Side-chain lessons from a minibinder against a tetracycline repressor-like protein

The target is a Flavobacteriia protein containing a tetracycline repressor-like C-terminal domain. The site is a mostly helical surface where aliphatic and aromatic side chains lie among polar and charged ones.

Target sequence: MAKKKITEINKDTVVSFYMDHVLLKGHKPHSVYEFAKINGIEESEFYKYFASFEALEEQFFSDMFHYTLELLNKTAEYENYDAAQKLSCFYFTFFEIATANRSFVVYLLKQEKMPLKNLMKLKQLRKEFLSYVKTVLETPYRIENQKITDIQNRVVHEGAWLQFMSVLKYWIEDTSTSFEKTDVFIEKSVKASFDVVYNVPIESILDFGKFIWKERFGNFNSKK

Starting binder, 87 residues: RSDEEELRAYLRFAIRSLRRAIRIARRARDDDDDDSDELRERARQYLRFALWIARIAVFFYGDDTDDVRELVDEVRDLAREVRRLLR

Predicted complex (target, then binder):
């Protein structure tokens, strides 16, 4: 049949066009205008959903996070899991989704020579992940002192983010069939982190929480 | 902040925590009261926490400079000393 099929243009089709472009060309489009011309759409159709390619990329990670929670919330047993089981199940599900789009995810994470911690495209994902962790992870010690509770939360939340980033790095480098080594890494690293963090003396948690704060804000005291 | 600077900061924190573990382990050996087992367990907890921080930092920030290698070696040596004291 020679007739052109009219494709519904929505957020998902725009993302698919971008994904195909960067994976086939090895680089992002030079402009939104070029992208639109190549894909036979109007430039305004892109701007309806994204202000820029960078916004699209950041939203893609956020959308993976949301879809992960959507799948977990459909699982009746999930609400009855303990904190370690919930976190492990989150990682297994998130990285299964990431694996379904592996070429694109790896492209996004490696297109710049920056450490993973510095990638702006992970900024919204981090914010949402920390919000999720707050609902899942409790402080190691229950103490009726808000300052001590906040310091403990700082340790638990920062530790969880570093662990997420470690699993991400491991998954990127995993060459095993179906990325089975990442699954083992998740299981072992979550267990190890819980065994350590929830069994240390409170003094170690408070010291580390204060250290994290100083490292985050100590750089403002640099000479100019 | 560079990855090397952050890694060094975490390794220095781990070293400080290991030195605390050594002090606790020494007290457990010198103390003739009934709290020796509790002090030993506390020292083990500081040891595990320090090593957990150091391992995550090395894995994530990883660098192979001479300064970092010296700090990693110091972490290793202090951890060995804690284990020796707790035997």
């Amino acid at each position: 049949m020679a007739k052109k099929k009219i494709t519904e243009i929505n957020k998902d089709t725009v993302v698919s066009f971008y994904m195909d472009h960067v994976l086939l060309k090895g680089h992002k489009p030079h402009s939104v205008y070029e992208f639109a011309k190549i894909n036979g759409i109007e430039e305004s159709e892109f701007y309806k959903y994204f202000a820029s390619f960078e916004a699209l990329e950041e939203q893609f990670f956020s959308d993976m996070f949301h879809y992960t929670l959507e799948l977990l919330n459909k699982t009746a047993e999930y609400e009855n899991y303990d904190a370690a089981q919930k976190l492990s199940c989150f990682y297994f599900t998130f990285f299964e989704i990431a694996t379904a789009n592996r070429s694109f995810v790896v492209y996004l994470l490696k297109q710049e020579k920056m450490p993973l911690k510095n990638l702006m495209k992970l900024k919204q994902l981090r914010k949402e992940f920390l919000s999720y962790v707050k609902t899942v992870l409790e402080t190691p010690y229950r103490i009726e002192n808000q300052k001590i509770t906040d310091i403990q939360n700082r340790v638990v939340h920062e530790g969880a983010w570093l662990q997420f980033m470690s699993v991400l790095k491991y998954w990127i480098e995993d060459t095993s069939t179906s990325f089975e080594k990442t699954d083992v890494f998740i299981e072992k690293s979550v267990k190890a982190s819980f065994d350590v963090v929830y069994n240390v003396p409170i003094e170690s948690i408070l010291d580390f929480g204060k250290f994290i704060w100083k490292e985050r804000f100590g750089n403002f005291n640099s000479k100019k | 902040r560079s990855d090397e600077e952050e890694l060094r900061a975490y390794l220095r924190f781990a070293i400080r925590s290991l030195r605390r573990a050594i002090r606790i382990a020494r007290r457990a050996r010198d103390d003739d009261d009934d709290d020796s087992d509790e002090l030993r367990e506390r020292a083990r907890q500081y040891l595990r926490f320090a090593l957990w921080i150091a391992r995550i930092a090395v894995f994530f920030y990883g660098d192979d400079t001479d300064d970092v290698r010296e700090l990693v070696d110091e972490v290793r040596d202090l951890a060995r000393e804690v284990r020796r004291l707790l035997r």

All structures here are computer models, and every effect on binding is predicted from them rather than measured.

The binder meets the target mainly through two helices. From helix 1, Y10 and F13 rest on target F208 and F211. From helix 2, F49 and W52 cover the area around target V196, and F60 reaches L162 and M165. Each variant is compared with the parent sequence, meaning the best design so far.

We begin with R1V+E6A+R48M. Binder R1 forms a salt bridge with target E215 and a backbone hydrogen bond to K117, E6 pairs with K117, and R48 grazes V196. For binding to the target, the combination is predicted to be detrimental. No reliable placement emerges, so new contacts cannot be read. Losing charge pairs may be the cause, but the mutations cannot be separated.

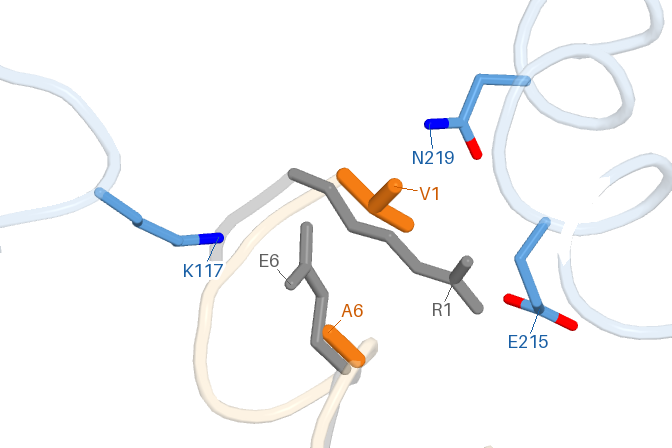
R1V and E6A overlaid on the parent pose near target K117, E215 and N219, with old side chains gray, new ones orange and target residues blue. Here and below, any dashes link polar atoms that lie close in one sampled model; the text counts only contacts that most of the models share.

Next is R20K+Y46H+F49H. Binder R20 pairs with target D207, Y46 lies against P201 and S204, and F49 sits among V196, V200, S204 and F208. When these mutations are introduced, the complex is predicted to be much weaker. The model cannot settle on an arrangement. A polar histidine in the largely hydrophobic surroundings of position 49 is a plausible culprit, though not an isolated one.

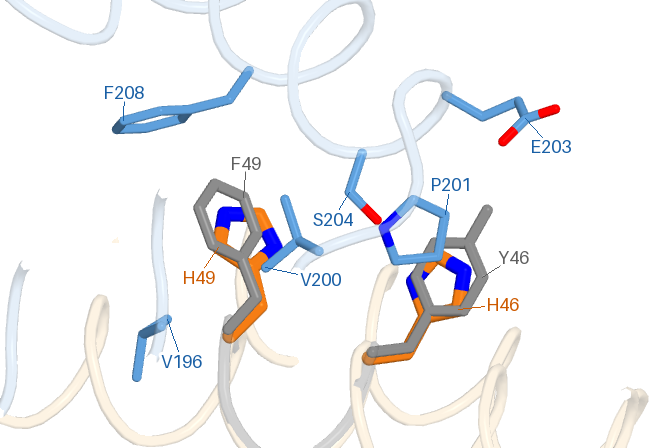
F49H and Y46H overlaid on the parent pose, with target V196, V200, P201, S204 and F208.

F59Y alters a binder ring that contacts target S166, Y170 and F185, while its backbone hydrogen-bonds to K169. In predicted binding, it leaves the binder inferior to the parent sequence. The docking becomes uncertain. Tyrosine adds only a hydroxyl, so perhaps there is no room or hydrogen-bond partner for one here.

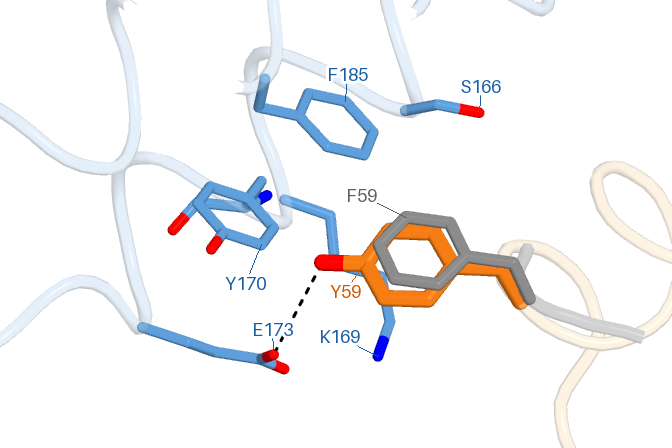
F59Y with target S166, K169, Y170, E173 and F185.

F60Q replaces the neighboring binder ring, which touches target K117, L162 and M165. The mutation is predicted to be strongly detrimental to binding. Again there is no trustworthy pose. An amide is costly to take out of water, and leucine and methionine side chains probably offer it little in return.

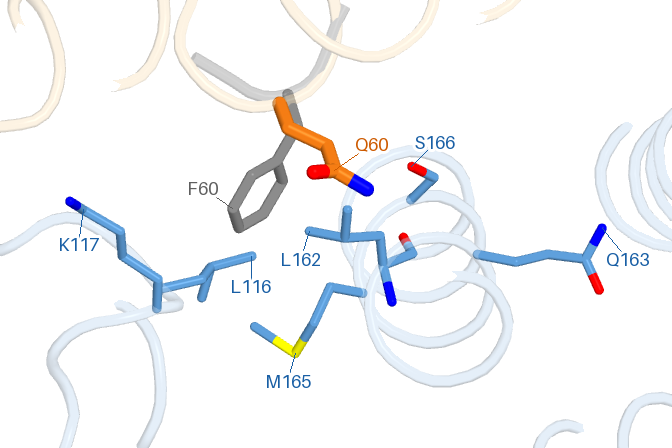
F60Q overlaid on the parent pose, with target K117, L162, M165 and S166.

F60I changes the same ring beside target K117, L162 and M165. With it, the modelled complex is much tighter, and this variant becomes the parent sequence. I60 contacts L162, M165 and S166. Binder Y10 gains a hydrogen bond to target E158 and contact with L162, and W52 reaches G159, while D3 and E6 lose their salt bridges to K117 and Y61 its packing there. A compact hydrophobic side chain seems to let the binder settle against this target helix, outweighing the lost charge pairs.

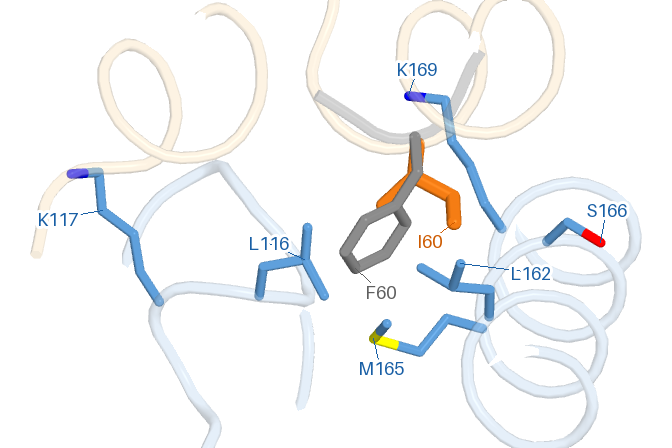
F60I with target K117, L162, M165 and S166.

Y46H now comes alone, replacing the binder tyrosine on target P201 and S204. The model rates this binder inferior to the parent sequence. H46 keeps both contacts and adds a hydrogen bond to S204, and binder E6 and Y61 return to target K117. The contacts do not explain the setback, a reminder that an added hydrogen bond guarantees nothing.

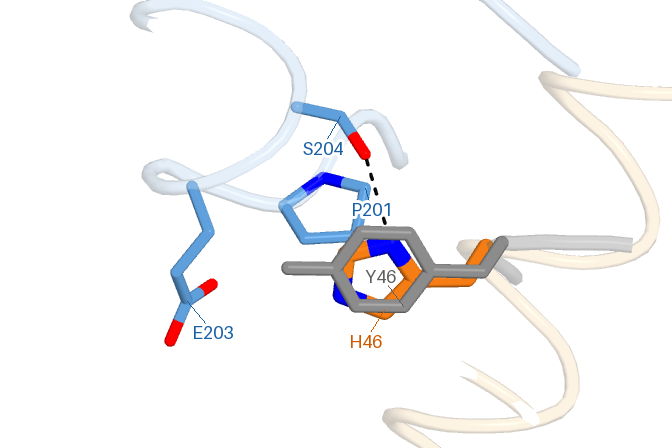
Y46H with target P201, E203 and S204.

In R16M+F49L+I53Y, binder R16 only skims target F211, F49 lies among V196, V200, S204 and F208, and I53 touches F208. For binding, the set is predicted to be strongly detrimental. No dependable complex is found. Shrinking one side chain and enlarging another beside F208 may spoil the fit, although R16M could contribute.

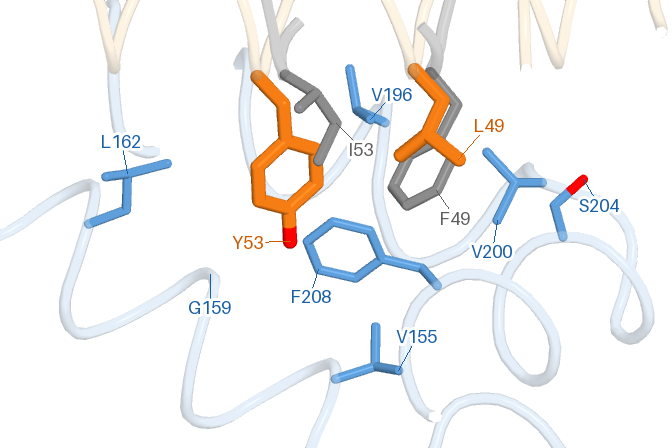
F49L and I53Y with target residues including L162, V196, V200 and F208.

I60W replaces the binder isoleucine that rests on target L162, M165 and S166. The resulting complex is computed to be much weaker. The binder shifts, placing W60 against target E158 and W161. Binder F59 picks up M165, but Y10 loses E158 and L162, and W52 loses S193. Tryptophan is probably too large for the original spot. Position 60 thus appears to need both nonpolar character, which glutamine lacks, and modest size.

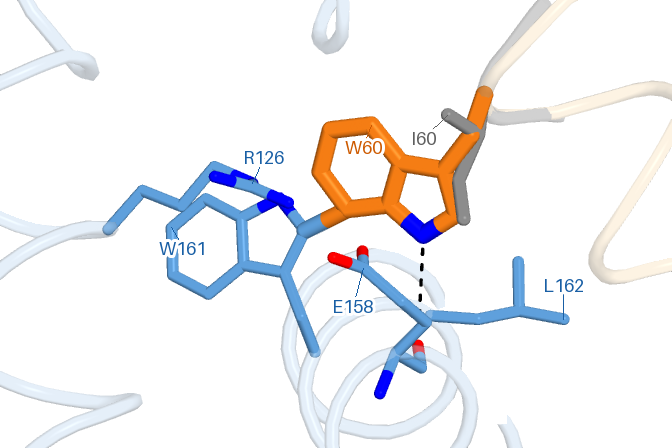
I60W with target R126, E158, W161 and L162, the old binder overlaid on the new pose.

Consider A9R+F13L+Y46F. Binder A9 touches target F211 and E215, F13 lies on D207, F208 and F211, and Y46 meets P201 and S204. In predicted binding, this variant is far inferior to the parent sequence. The binder moves: R9 pairs with target E158 but approaches the like-charged R154, L13 touches E158, and F46 has no consistent partner. Binder Y10 leaves F208 and R20 leaves D207. A long arginine and a missing ring may together dislodge helix 1 from the target's phenylalanines.

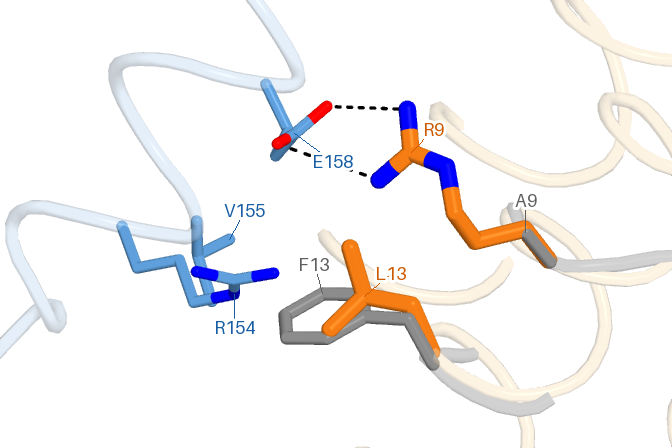
F13L and A9R with target R154, V155 and E158, the old binder overlaid on the new pose.

In E6Q+R42K+I53L, binder E6 starts out paired with target R216, R42 rests on P201, and I53 on F208. The combination is predicted to be beneficial, and all its mutations enter the parent sequence. Q6 has no lasting contact, K42 keeps P201 and adds a salt bridge to E203, and L53 stays on F208. Binder W52 hydrogen-bonds to target S193, while R20 loses D207 and F49 loses S204. The new charge pair or leucine's shape may help, but neither is tested alone.

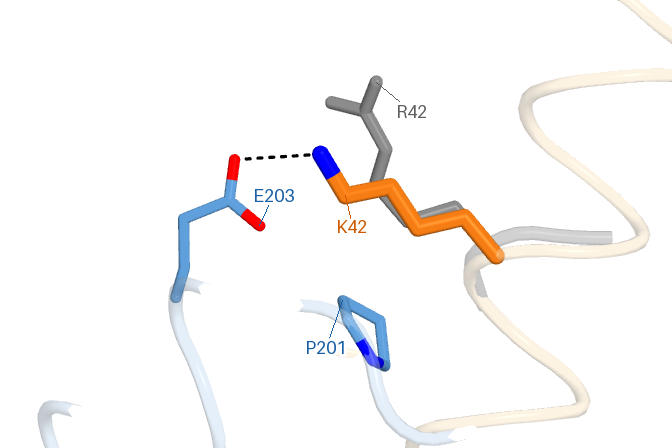
R42K with target P201 and E203.

S17T+D33G+Y46H involves binder S17, which brushes target S204, the loop residue D33, which has no regular contact, and Y46 on P201 and S204. When these are introduced, the predicted complex is tighter, and this becomes the parent sequence. T17 still only brushes S204, G33 stays clear, and H46 again hydrogen-bonds to S204. Binder R20 now bonds to both S204 and D207, F49 regains S204, and Q45 loses its hydrogen bond to the N199 backbone. The polar network around S204 may account for the gain. Since Y46H alone was unfavorable earlier, either its companions supply the benefit or its effect depends on context.

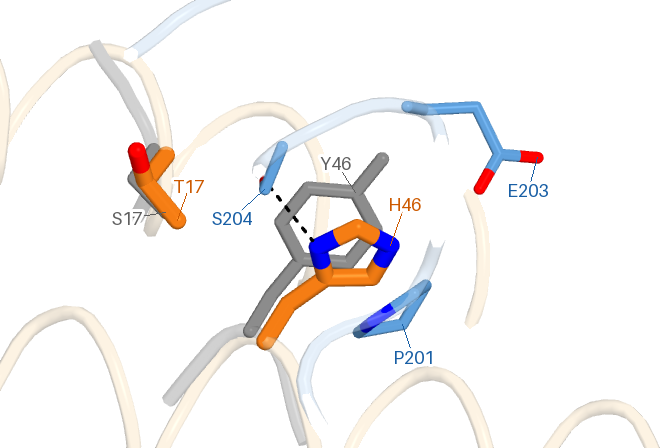
Y46H and S17T with target P201, E203 and S204.

In D31A+Q45G+A57V, binder Q45 lies on target P201, while D31 and A57 have no stable partners. The binder is expected to be on par with the parent sequence, which is retained. A31 stays clear, G45 scarcely reaches N199 and P201, and V57 meets L162. Binder I56 and R20 add contacts with target Q163 and E203, respectively. Gains and losses may cancel, or all may be minor.

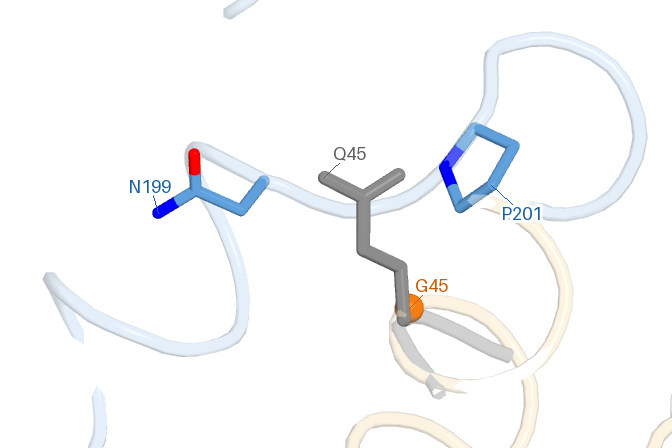
Q45G with target N199 and P201.

D3A removes a binder carboxylate that lies against target P115. For binding, it is predicted to be neutral, and it is not adopted. A3 makes no persistent contact, suggesting that this peripheral touch contributes little.

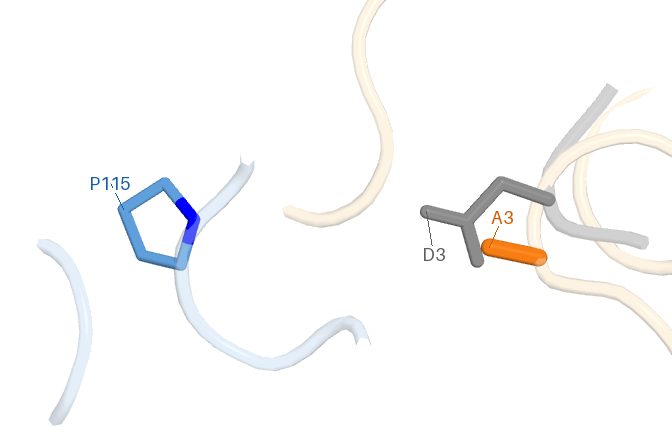
D3A with target P115.

In F13H+K42E+Y61P, binder F13 covers target D207, F208 and F211, K42 touches P201 and pairs with E203, and Y61 lightly contacts K117, L162 and M165. With these mutations the modelled complex is much weaker, and its geometry is unreliable. Each is suspect: histidine brings polarity to an aromatic patch, glutamate could repel E203, and proline may distort the end of helix 2.

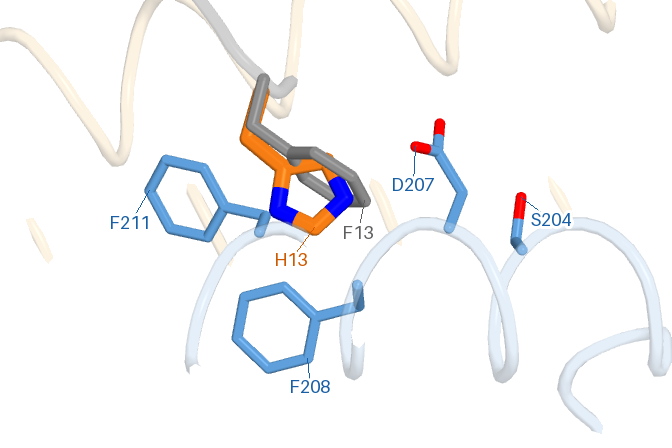
F13H overlaid on the parent pose, with target S204, D207, F208 and F211.

D31A by itself changes a binder loop residue with no sustained target contact. Predicted binding is on par with the parent sequence, which stays unchanged. A31 also makes no contact, so the position probably matters little to the interface.

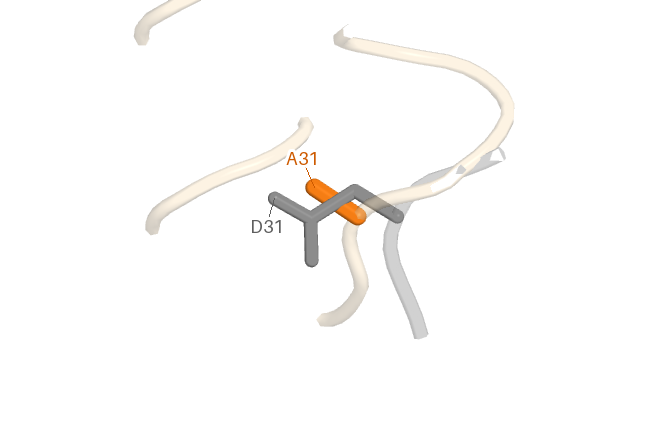
D31A, with no target residue near enough to draw.

In D3A+F13S+R48N, binder D3 touches target P115, F13 covers D207, F208 and F211, and R48 grazes V196. The set is predicted to be detrimental to binding. A3 now meets K117, N48 still grazes V196, and S13 keeps F208 and F211 but not D207. Binder Y10 loses F211, and R20 loses its bonds to S204 and D207. Because D3A alone was neutral and position 48 is marginal, the missing ring at 13 is the likeliest cause.

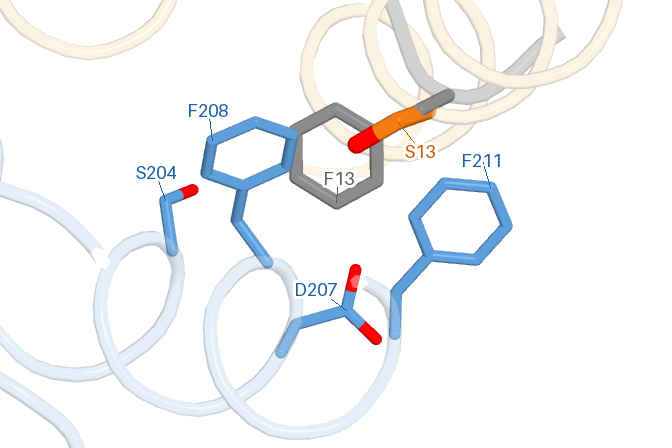
F13S with target S204, D207, F208 and F211.

In R16K+K42I+F49M, binder R16 pairs with target D207, K42 meets P201 and E203, and F49 contacts V196, V200, S204 and F208. When these are introduced, the complex is expected to be weaker. Both salt bridges disappear, and M49 keeps the hydrophobic partners but not S204. Binder R20 also loses its hydrogen bond to S204 and W52 leaves V197, though Q45 regains the N199 backbone. Lost charge pairing and looser packing could both contribute.

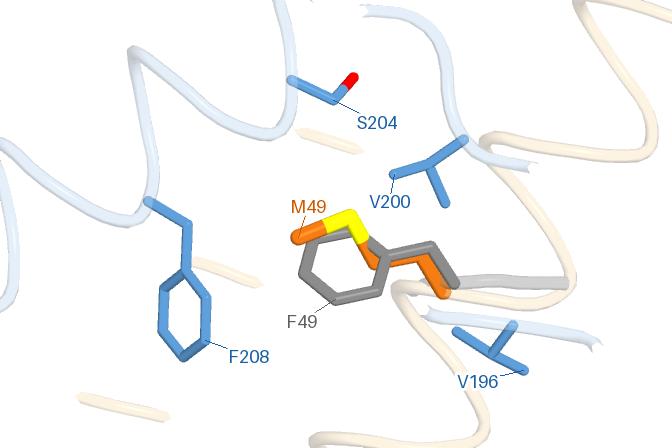
F49M with target V196, V200, S204 and F208.

The best design overall carries E6Q+S17T+D33G+R42K+Y46H+I53L+F60I. It has a confidently modelled interface and is predicted to bind far better than the starting binder.

Final binder: RSDEEQLRAYLRFAIRTLRRAIRIARRARDDDGDDSDELREKARQHLRFALWLARIAVFIYGDDTDDVRELVDEVRDLAREVRRLLR

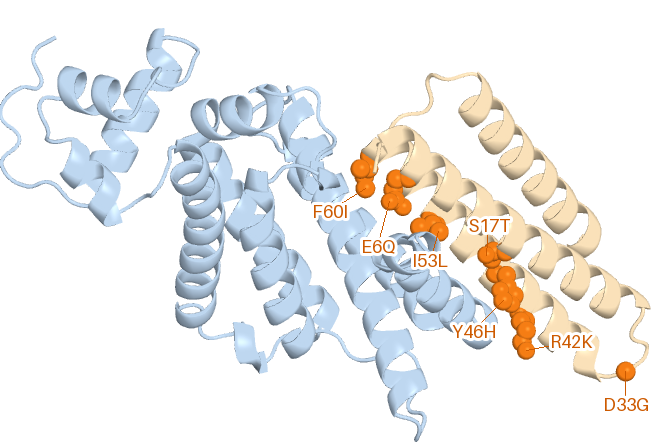
The whole final complex, with the target pale blue, the binder pale orange and side chains that differ from the start as orange spheres.

For this target, the predictions favor a closely fitted hydrophobic core. The clearest evidence is at binder position 60, where isoleucine suits target L162, M165 and S166 better than phenylalanine, while glutamine and tryptophan do much worse. At 59, phenylalanine is preferred to tyrosine. Binder Y10 and F13 cover target F208 and F211, F49 and W52 cover the area around V196, and aliphatic L53 and I56 meet F208 and L162, respectively. Every variant replacing F13 or F49 fares worse, although always with other mutations present.

At the rim, the predictions favor positive side chains facing target acids, with binder R16 and R20 at D207 and K42 at E203, plus hydrogen bonds from Y10 to E158 and W52 to S193. H46 at target S204 is supported only in combination, and binder positions 3 and 31 tolerate alanine. The changes to avoid are those that put polar groups in the hydrophobic core, add bulk where space is tight, or remove the positive charges facing the acidic edge.